The target was a YD repeat-containing protein from Pseudomonadota.

Target sequence: MQLTVSGYWILGMGIRFEVEYRALEAVLVNERVLVTFDWMAFDRNAPAQNFFCYDSSGNLLWRAPGIGMGAVDAYTGVTNETPLWVGNFSGFDCRIDETSGRVLETRFTK

Starting nanobody, numbered sequentially along the chain: QVQLQESGGGLVQAGGSLRLSCAASGSISSINIMGWYRQAPGKQRELVAAINSSGNTLYANSVKGRFTISRDNAANTVYLQMNSLKPEDTAVYYCNVMVPPERLTITEYWGQGTQVTVSS

Co-folded model of the target and the binder:
């Protein structure tokens, strides 16, 4: 379920909180708010690690790790909600454990 | 194997422009990431810009709005248009092609580097 992103605000479905970085996408899944931040806000020499999970009150639950692709390792948004798959600029789709944020597998996309 | 041929570097005054080109020869997967990195004396090599095979781009914050990366897939060539150049852009610029692994091993190719010098 897509939420509204207005600059630094996440809004919709009874959700309202401010985040630290400019968000590009926010998706509500099973009371978890999955946020893809603008990768430009992060270190250009390392994986952006720009995919965060919050509870409905805006408390950070986890931040997804990188997938080992260096500076081009940036998450691009949710590609499937259940199971959770998230795109990556590096050409991989990543299956993420929605409870822990751990990357469970990667799949090269054509 | 893939070989990268860079061109377009040189000396330019602050505020000027340069266009870097890098042609990849050899057999290369159609799914790849082409990019430009730079290294100034005494500093670590850093990403400047990257473009994937779908045309999505990444830029370092220091060059956003001034530099434009583009690619010609038919020519296997990546370009970096550098406008409004500053002395702090002075560095050796390296072309990079990264082929994400289909199985286990990432393959990465580097050019020899081209010097860009921006005088004040």
């Amino acid at each position: 379920m897509q939420l509204t992103v207005s600059g630094y605000w996440i809004l919709g479905m009874g959700i309202r909180f401010e985040v630290e970085y400019r968000a590009l996408e926010a998706v509500l899944v099973n009371e978890r708010v999955l946020v893809t931040f603008d990768w430009m806000a992060f270190d250009r020499n390392a994986p952006a690690q720009n995919f965060f999970c919050y509870d409905s009150s805006g408390n950070l639950l986890w931040r997804a790790p990188g997938i080992g692709m260096g500076a081009v390792d940036a998450y691009t948004g949710v590609t499937n909600e259940t199971p959770l798959w998230v795109g990556n600029f590096s050409g991989f789709d990543c299956r993420i454990d929605e409870t822990s944020g751990r990357v469970l597998e990667t799949r090269f996309t054509k | 194997q893939v070989q990268l041929q860079e061109s377009g570097g040189g000396l330019v005054q602050a505020g000027g422009s340069l266009r870097l080109s890098c042609a990849a020869s050899g057999s290369i997967s159609s799914i790849n990431i082409m990019g430009w990195y730079r290294q100034a004396p005494g500093k670590q090599r850093e990403l400047v810009a990257a473009i994937n095979s779908s045309g999505n781009t990444l830029y370092a914050n220091s060059v956003k709005g001034r530099f434009t990366i583009s690619r010609d897939n038919a020519a296997n060539t990546v370009y970096l248009q550098m406008n409004s150049l500053k002395p702090e852009d002075t560095a050796v610029y390296y072309c990079n092609v990264m082929v994400p692994p289909e199985r286990l091993t990432i393959t990465e190719y580097w050019g020899q580097g081209t010097q860009v010098t921006v005088s004040s």

All structures and effects on binding described here came from computation rather than experiment.

## Mutant 1

Ile31→Val in CDR1, Tyr59→Ala in CDR2 and Glu102→Leu in CDR3 were together predicted to be deleterious. Binder Tyr59 had only grazed target Met40, and the other replaced residues had made no steady contact. The mutant could not be placed confidently on the target, a result those sparse contacts did not explain.

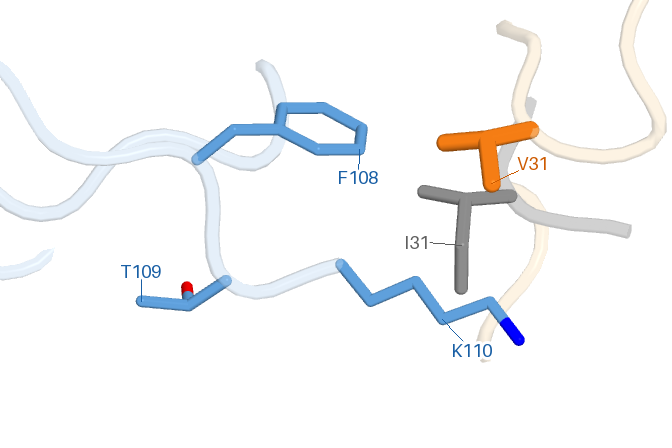
Ile31→Val is shown with target Phe108, Thr109 and Lys110, with the old side chain gray, the new one orange and target residues blue. Only one of the repeated predictions is pictured each time, with dashes for its possible hydrogen bonds; some don't hold up in repeat predictions, and the text doesn't count them.

## Mutant 2

Leu58→Tyr, in CDR2, was predicted to be deleterious. The leucine had packed against a hydrophobic cluster of target Trp39, Val72 and Phe89. With tyrosine, no reliable binding mode emerged, perhaps because a broad, rigid ring fitted poorly among those side chains.

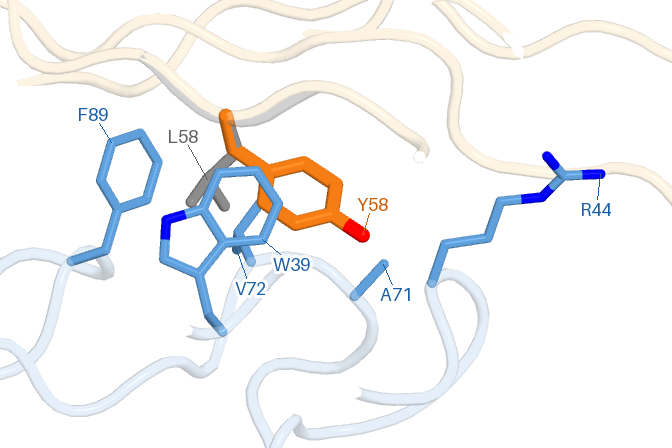
Leu58→Tyr is overlaid on the earlier pose, near target Trp39, Val72 and Phe89.

## Mutant 3

The prediction for Leu58→His was also deleterious, and the complex was again uncertain. Histidine is smaller than tyrosine, but still flat and fairly polar, so it was probably a poor substitute for leucine against target Trp39, Val72 and Phe89.

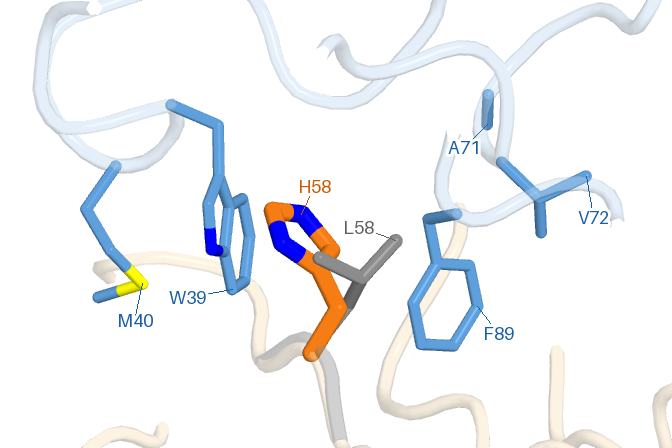
Leu58→His is overlaid on the earlier pose, beside target Trp39, Val72 and Phe89.

## Mutant 4

Leu58→Phe was predicted to be deleterious as well, leaving no dependable model of the complex. Since phenylalanine is nonpolar, ring shape seemed a likelier obstacle than polarity at the site leucine had filled.

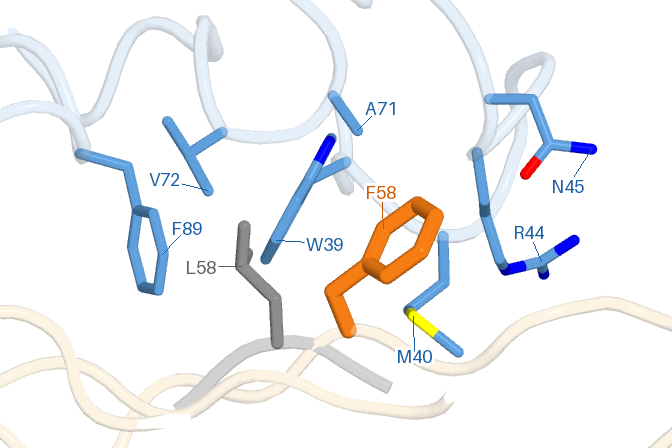
Leu58→Phe appears among target Trp39, Met40, Val72 and Phe89.

## Mutant 5

In CDR2, Asn52→Met had a deleterious predicted effect. The asparagine had rested against target Phe89, whereas the mutant found no convincing placement. Although methionine often pairs well with aromatic rings, this spot may have needed a short, polar side chain.

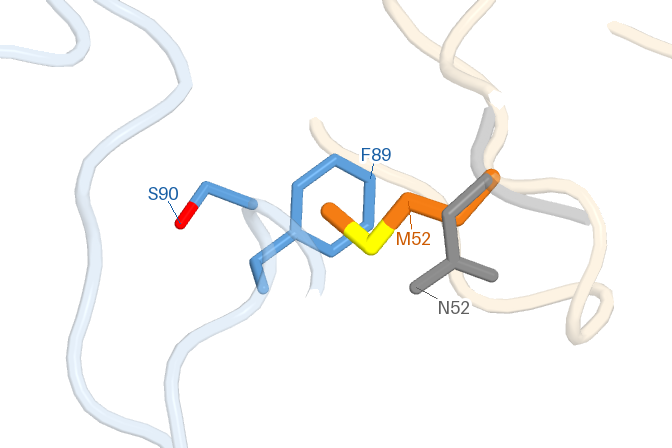
Asn52→Met is overlaid on the earlier pose, next to target Phe89 and Ser90.

## Mutant 6

Combining Ile31→Leu in CDR1, Leu58→Met in CDR2 and Ile106→Tyr in CDR3 was predicted to be beneficial, and this mutant became the running best. Binder Leu31 reached target Phe108 and Lys110, where isoleucine had made no lasting contact. Binder Met58 retained the packing against target Trp39, Val72 and Phe89, plausibly because its flexible chain could adapt where rings could not. Binder Tyr106 stayed on target Met69, while binder Leu104 picked up target Ile67 and Thr106. The gain could not be assigned to any one substitution.

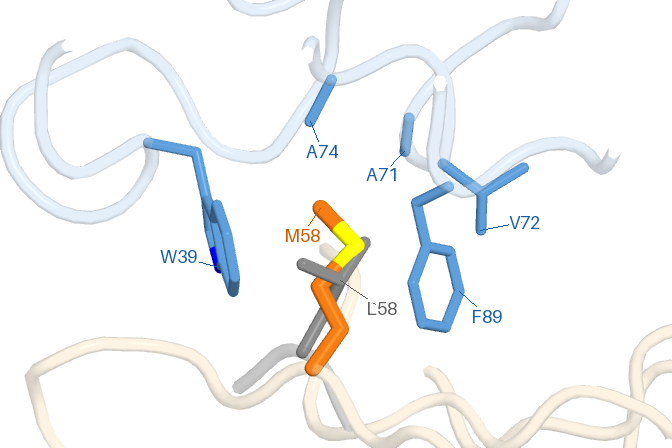
Leu58→Met is shown with target Trp39, Val72, Ala74 and Phe89.

## Mutant 7

Asn56→Leu, in CDR2, was predicted to be beneficial and was carried forward. Both side chains lay against target Phe89, but leucine presumably offered the ring a better nonpolar partner. Nearby, binder Asn52 gained a hydrogen bond to the backbone of that phenylalanine. Binder Tyr59 replaced binder Asn61 in packing against target Met40, and binder Leu104 left target Ile67.

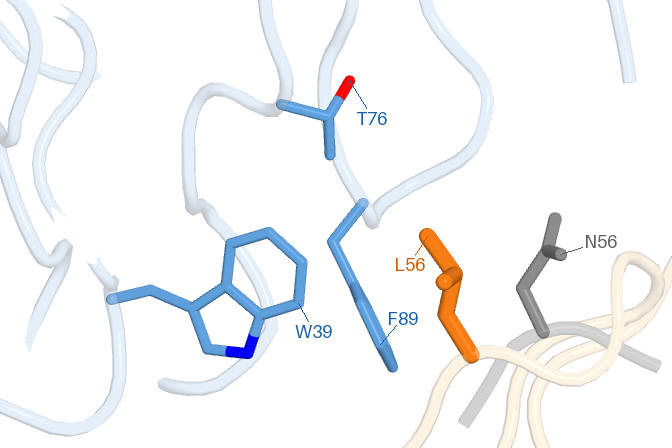
Asn56→Leu is shown beside target Trp39, Thr76 and Phe89.

## Mutant 8

At the same position, Leu56→Pro was predicted to be deleterious. Proline still touched target Phe89, but binder Asn52 stopped packing on that ring, binder Tyr59 left target Met40, and framework Leu47 lost its backbone hydrogen bond to target Asn45. Added contacts with target Met40, Ile67 and Met69 apparently did not compensate. Proline's constrained backbone may have shifted how CDR2 sat.

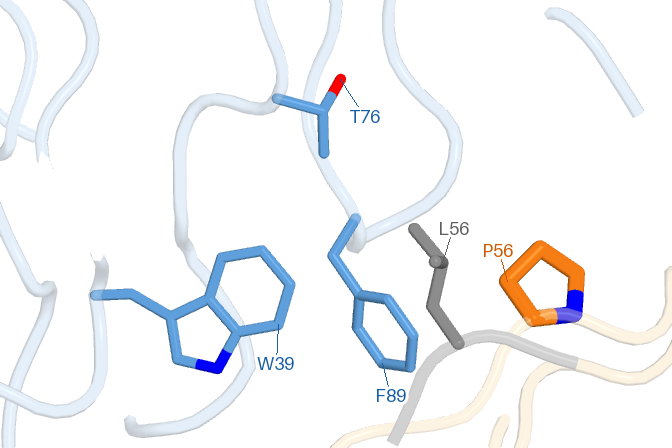
Leu56→Pro is drawn with target Trp39, Thr76 and Phe89.

## Mutant 9

Ser54→Asn and Leu56→Ile in CDR2, with Tyr106→Lys in CDR3, were predicted to be strongly deleterious. In the running best, these residues had respectively brushed target Lys110, covered target Phe89 and leaned on target Met69. The mutant's placement was unreliable. A charge beside the methionine or earlier side-chain branching beside the phenylalanine could have been responsible, but neither was tested alone.

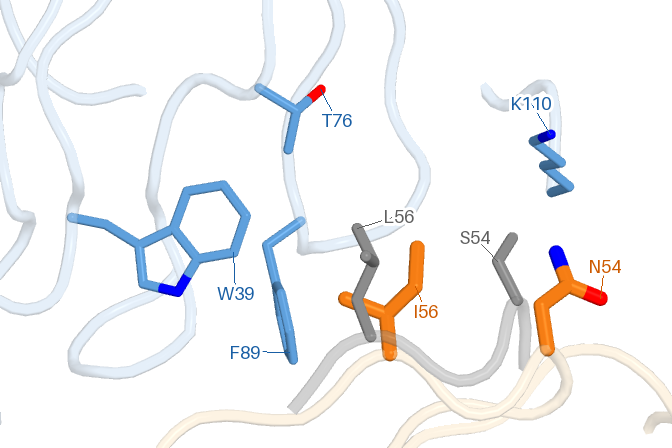
Leu56→Ile and Ser54→Asn are overlaid on the earlier pose, with target Trp39, Thr76, Phe89 and Lys110.

## Mutant 10

For Asn52→Leu in CDR2, plus Met98→Ile and Tyr106→Leu in CDR3, the prediction was severely deleterious. No trustworthy complex was obtained. Leucine could not supply asparagine's side-chain hydrogen bonding at target Phe89. The other substitutions reshaped the residues lying on target Val72 and Met69, so the cause remained ambiguous.

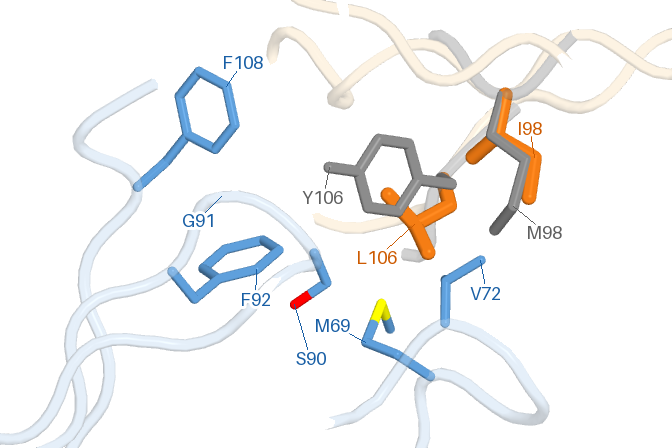
Tyr106→Leu and Met98→Ile are overlaid on the earlier pose, near target Met69, Val72 and Phe108.

## Mutant 11

A CDR2 mutant carrying Ala50→Gly, Ser54→Ala and Leu56→Met was predicted to be highly deleterious. Binder Ala50 and Leu56 had both packed against target Phe89, while binder Ser54 had lightly touched target Lys110. The mutant yielded no credible binding mode. Glycine removed a methyl group from beside the ring and may have loosened the backbone, though its share of the effect was unknown.

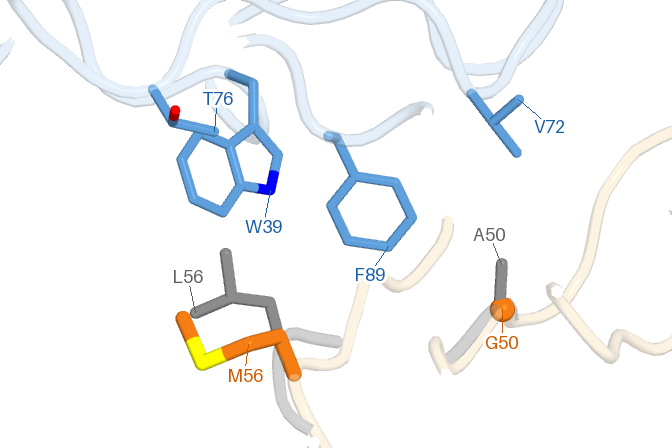
Leu56→Met and Ala50→Gly are overlaid on the earlier pose, with target Trp39, Val72, Thr76 and Phe89.

## Mutant 12

Pairing Asn52→Met with Met58→Val in CDR2 was predicted to be strongly deleterious, and the binder's position became uncertain. Methionine at 52, already unfavorable alone in the starting design, gave up the hydrogen bond to target Phe89. Valine may also have been too short to span target Trp39, Val72 and Phe89.

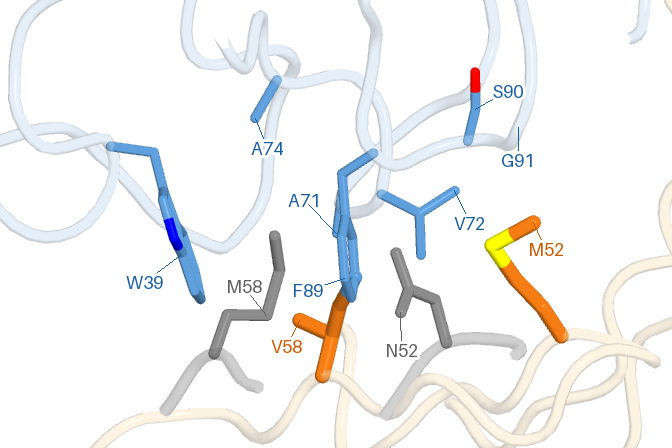
Met58→Val and Asn52→Met appear with target Trp39, Val72, Phe89 and Ser90.

## Mutant 13

On its own, Met58→Phe had a severely deleterious predicted effect. Methionine's packing against target Trp39, Val72 and Phe89 gave way to a complex that could not be modelled reliably. Phenylalanine had now fared poorly in two backgrounds, strengthening the inference that this site disfavored rings.

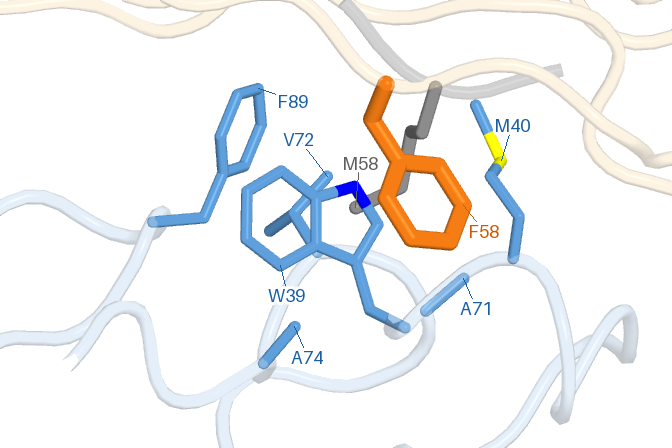
Met58→Phe is shown among target Trp39, Met40, Val72 and Phe89.

## Mutant 14

Asn52→Gln in CDR2, together with Pro100→Asn and Leu104→Phe in CDR3, was predicted to be highly deleterious. No convincing complex resulted. Glutamine kept the amide, but its extra length may have spoiled the hydrogen bond to target Phe89. Losing the proline that packed on target Phe108 was another possible cause, while binder Leu104 had held no steady contact.

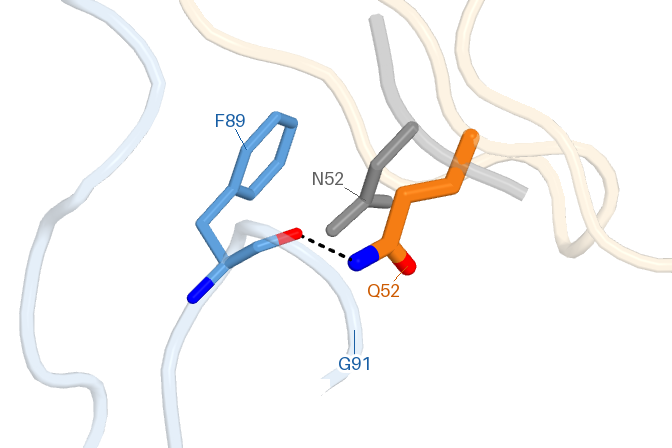
Asn52→Gln is drawn beside target Phe89 and Gly91.

## Mutant 15

Leu31→Ile in CDR1 and Ser54→Asp in CDR2 were jointly predicted to be beneficial, giving a new running best. Binder Asp54 formed a salt bridge with target Lys110, which serine had only skimmed. Position 31, restored to its starting residue, let go of target Phe108 and Lys110. Neighboring binder Asn32 now packed on target Phe108 and hydrogen-bonded to the backbone of target Ser90, and binder Leu56 reached target Trp39. The charge pairing was a plausible contributor, although it was not isolated.

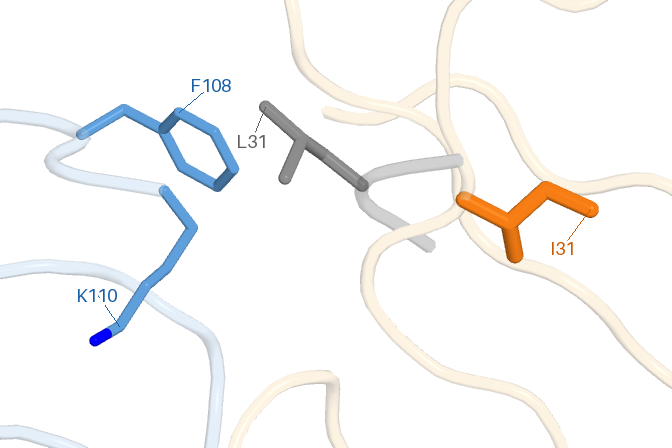
Leu31→Ile is shown with target Phe108 and Lys110.

## Mutant 16

Pro101→Ser, in CDR3, was predicted to be neutral and was not retained. Serine lost proline's contact with target Phe108, and binder Asn32 lost its hydrogen bond to target Ser90. Binder Leu104 meanwhile settled against target Phe92 and Thr106, which may have offset those losses.

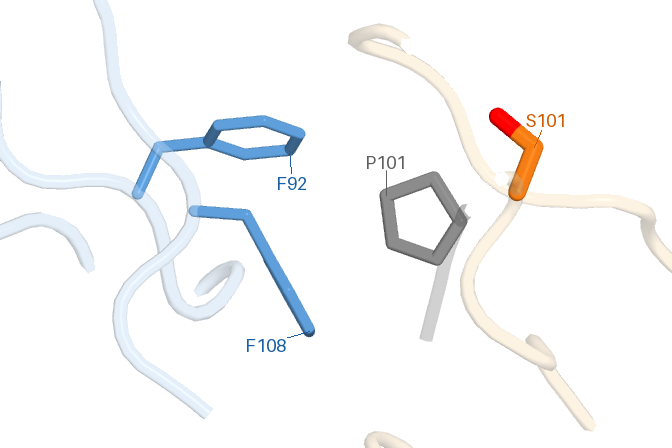
Pro101→Ser appears next to target Phe92 and Phe108.

## Mutant 17

The substitution Ala50→Val in CDR2 was predicted to be beneficial and was kept. Like alanine, valine packed against target Phe89, and its extra methyl groups probably filled the space more fully. Binder Leu47 and Met58 both gained contact with target Arg44, while leaving target Ala71 and Val72, respectively.

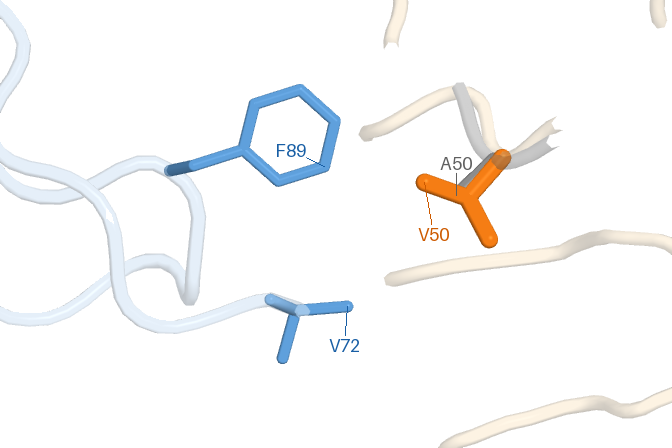
Ala50→Val is shown beside target Val72 and Phe89.

## The final design

Mutant 17 was the best design overall, with a confidently modelled interface and far better predicted binding than the starting nanobody. It carried Ala50→Val, Ser54→Asp, Asn56→Leu, Leu58→Met and Ile106→Tyr.

Final sequence: QVQLQESGGGLVQAGGSLRLSCAASGSISSINIMGWYRQAPGKQRELVAVINSDGLTMYANSVKGRFTISRDNAANTVYLQMNSLKPEDTAVYYCNVMVPPERLTYTEYWGQGTQVTVSS

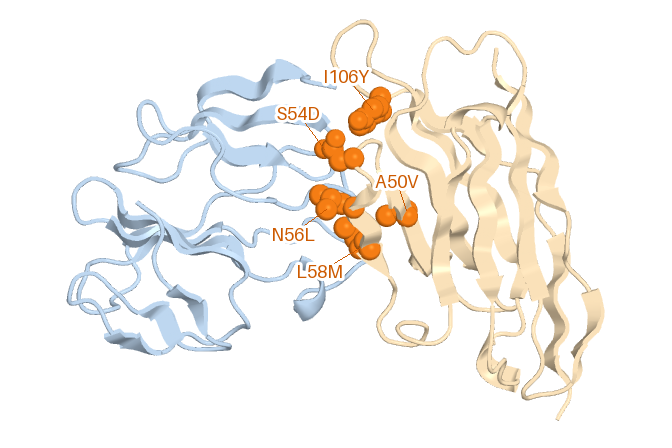
The final complex is shown with the target pale blue, the binder pale orange and side chains that differ from the start as orange spheres.

## What the predictions favored

The predicted interface centered on target Phe89, surrounded by binder Ile33, Val50, Asn52, Leu56 and Met58. Single substitutions supported a compact hydrophobic side chain at 50 and leucine at 56. Position 58, which also met target Trp39, Met40 and Arg44, accepted leucine or methionine. Position 52 favored asparagine, which hydrogen-bonded to the target backbone.

Around this core, the best design placed an acidic residue at binder position 54, opposite target Lys110. Binder Tyr106 packed on target Met69 and Phe108 and hydrogen-bonded to the backbone of target Ser90. Both residues arrived alongside other substitutions, so their individual value was less certain. Binder Asn32, Pro100 and Pro101 also covered target Phe108, though Pro101 could become serine with little predicted effect. Binder Leu47, Thr57, Tyr59 and Asn61 added hydrogen bonds to target Trp39, Arg44 and Asn45.

The predictions argued against aromatic rings at binder position 58, proline at 56 and methionine at 52. Other replacements for Asn52, and glycine at 50, also warranted caution, although they appeared only in deleterious combinations.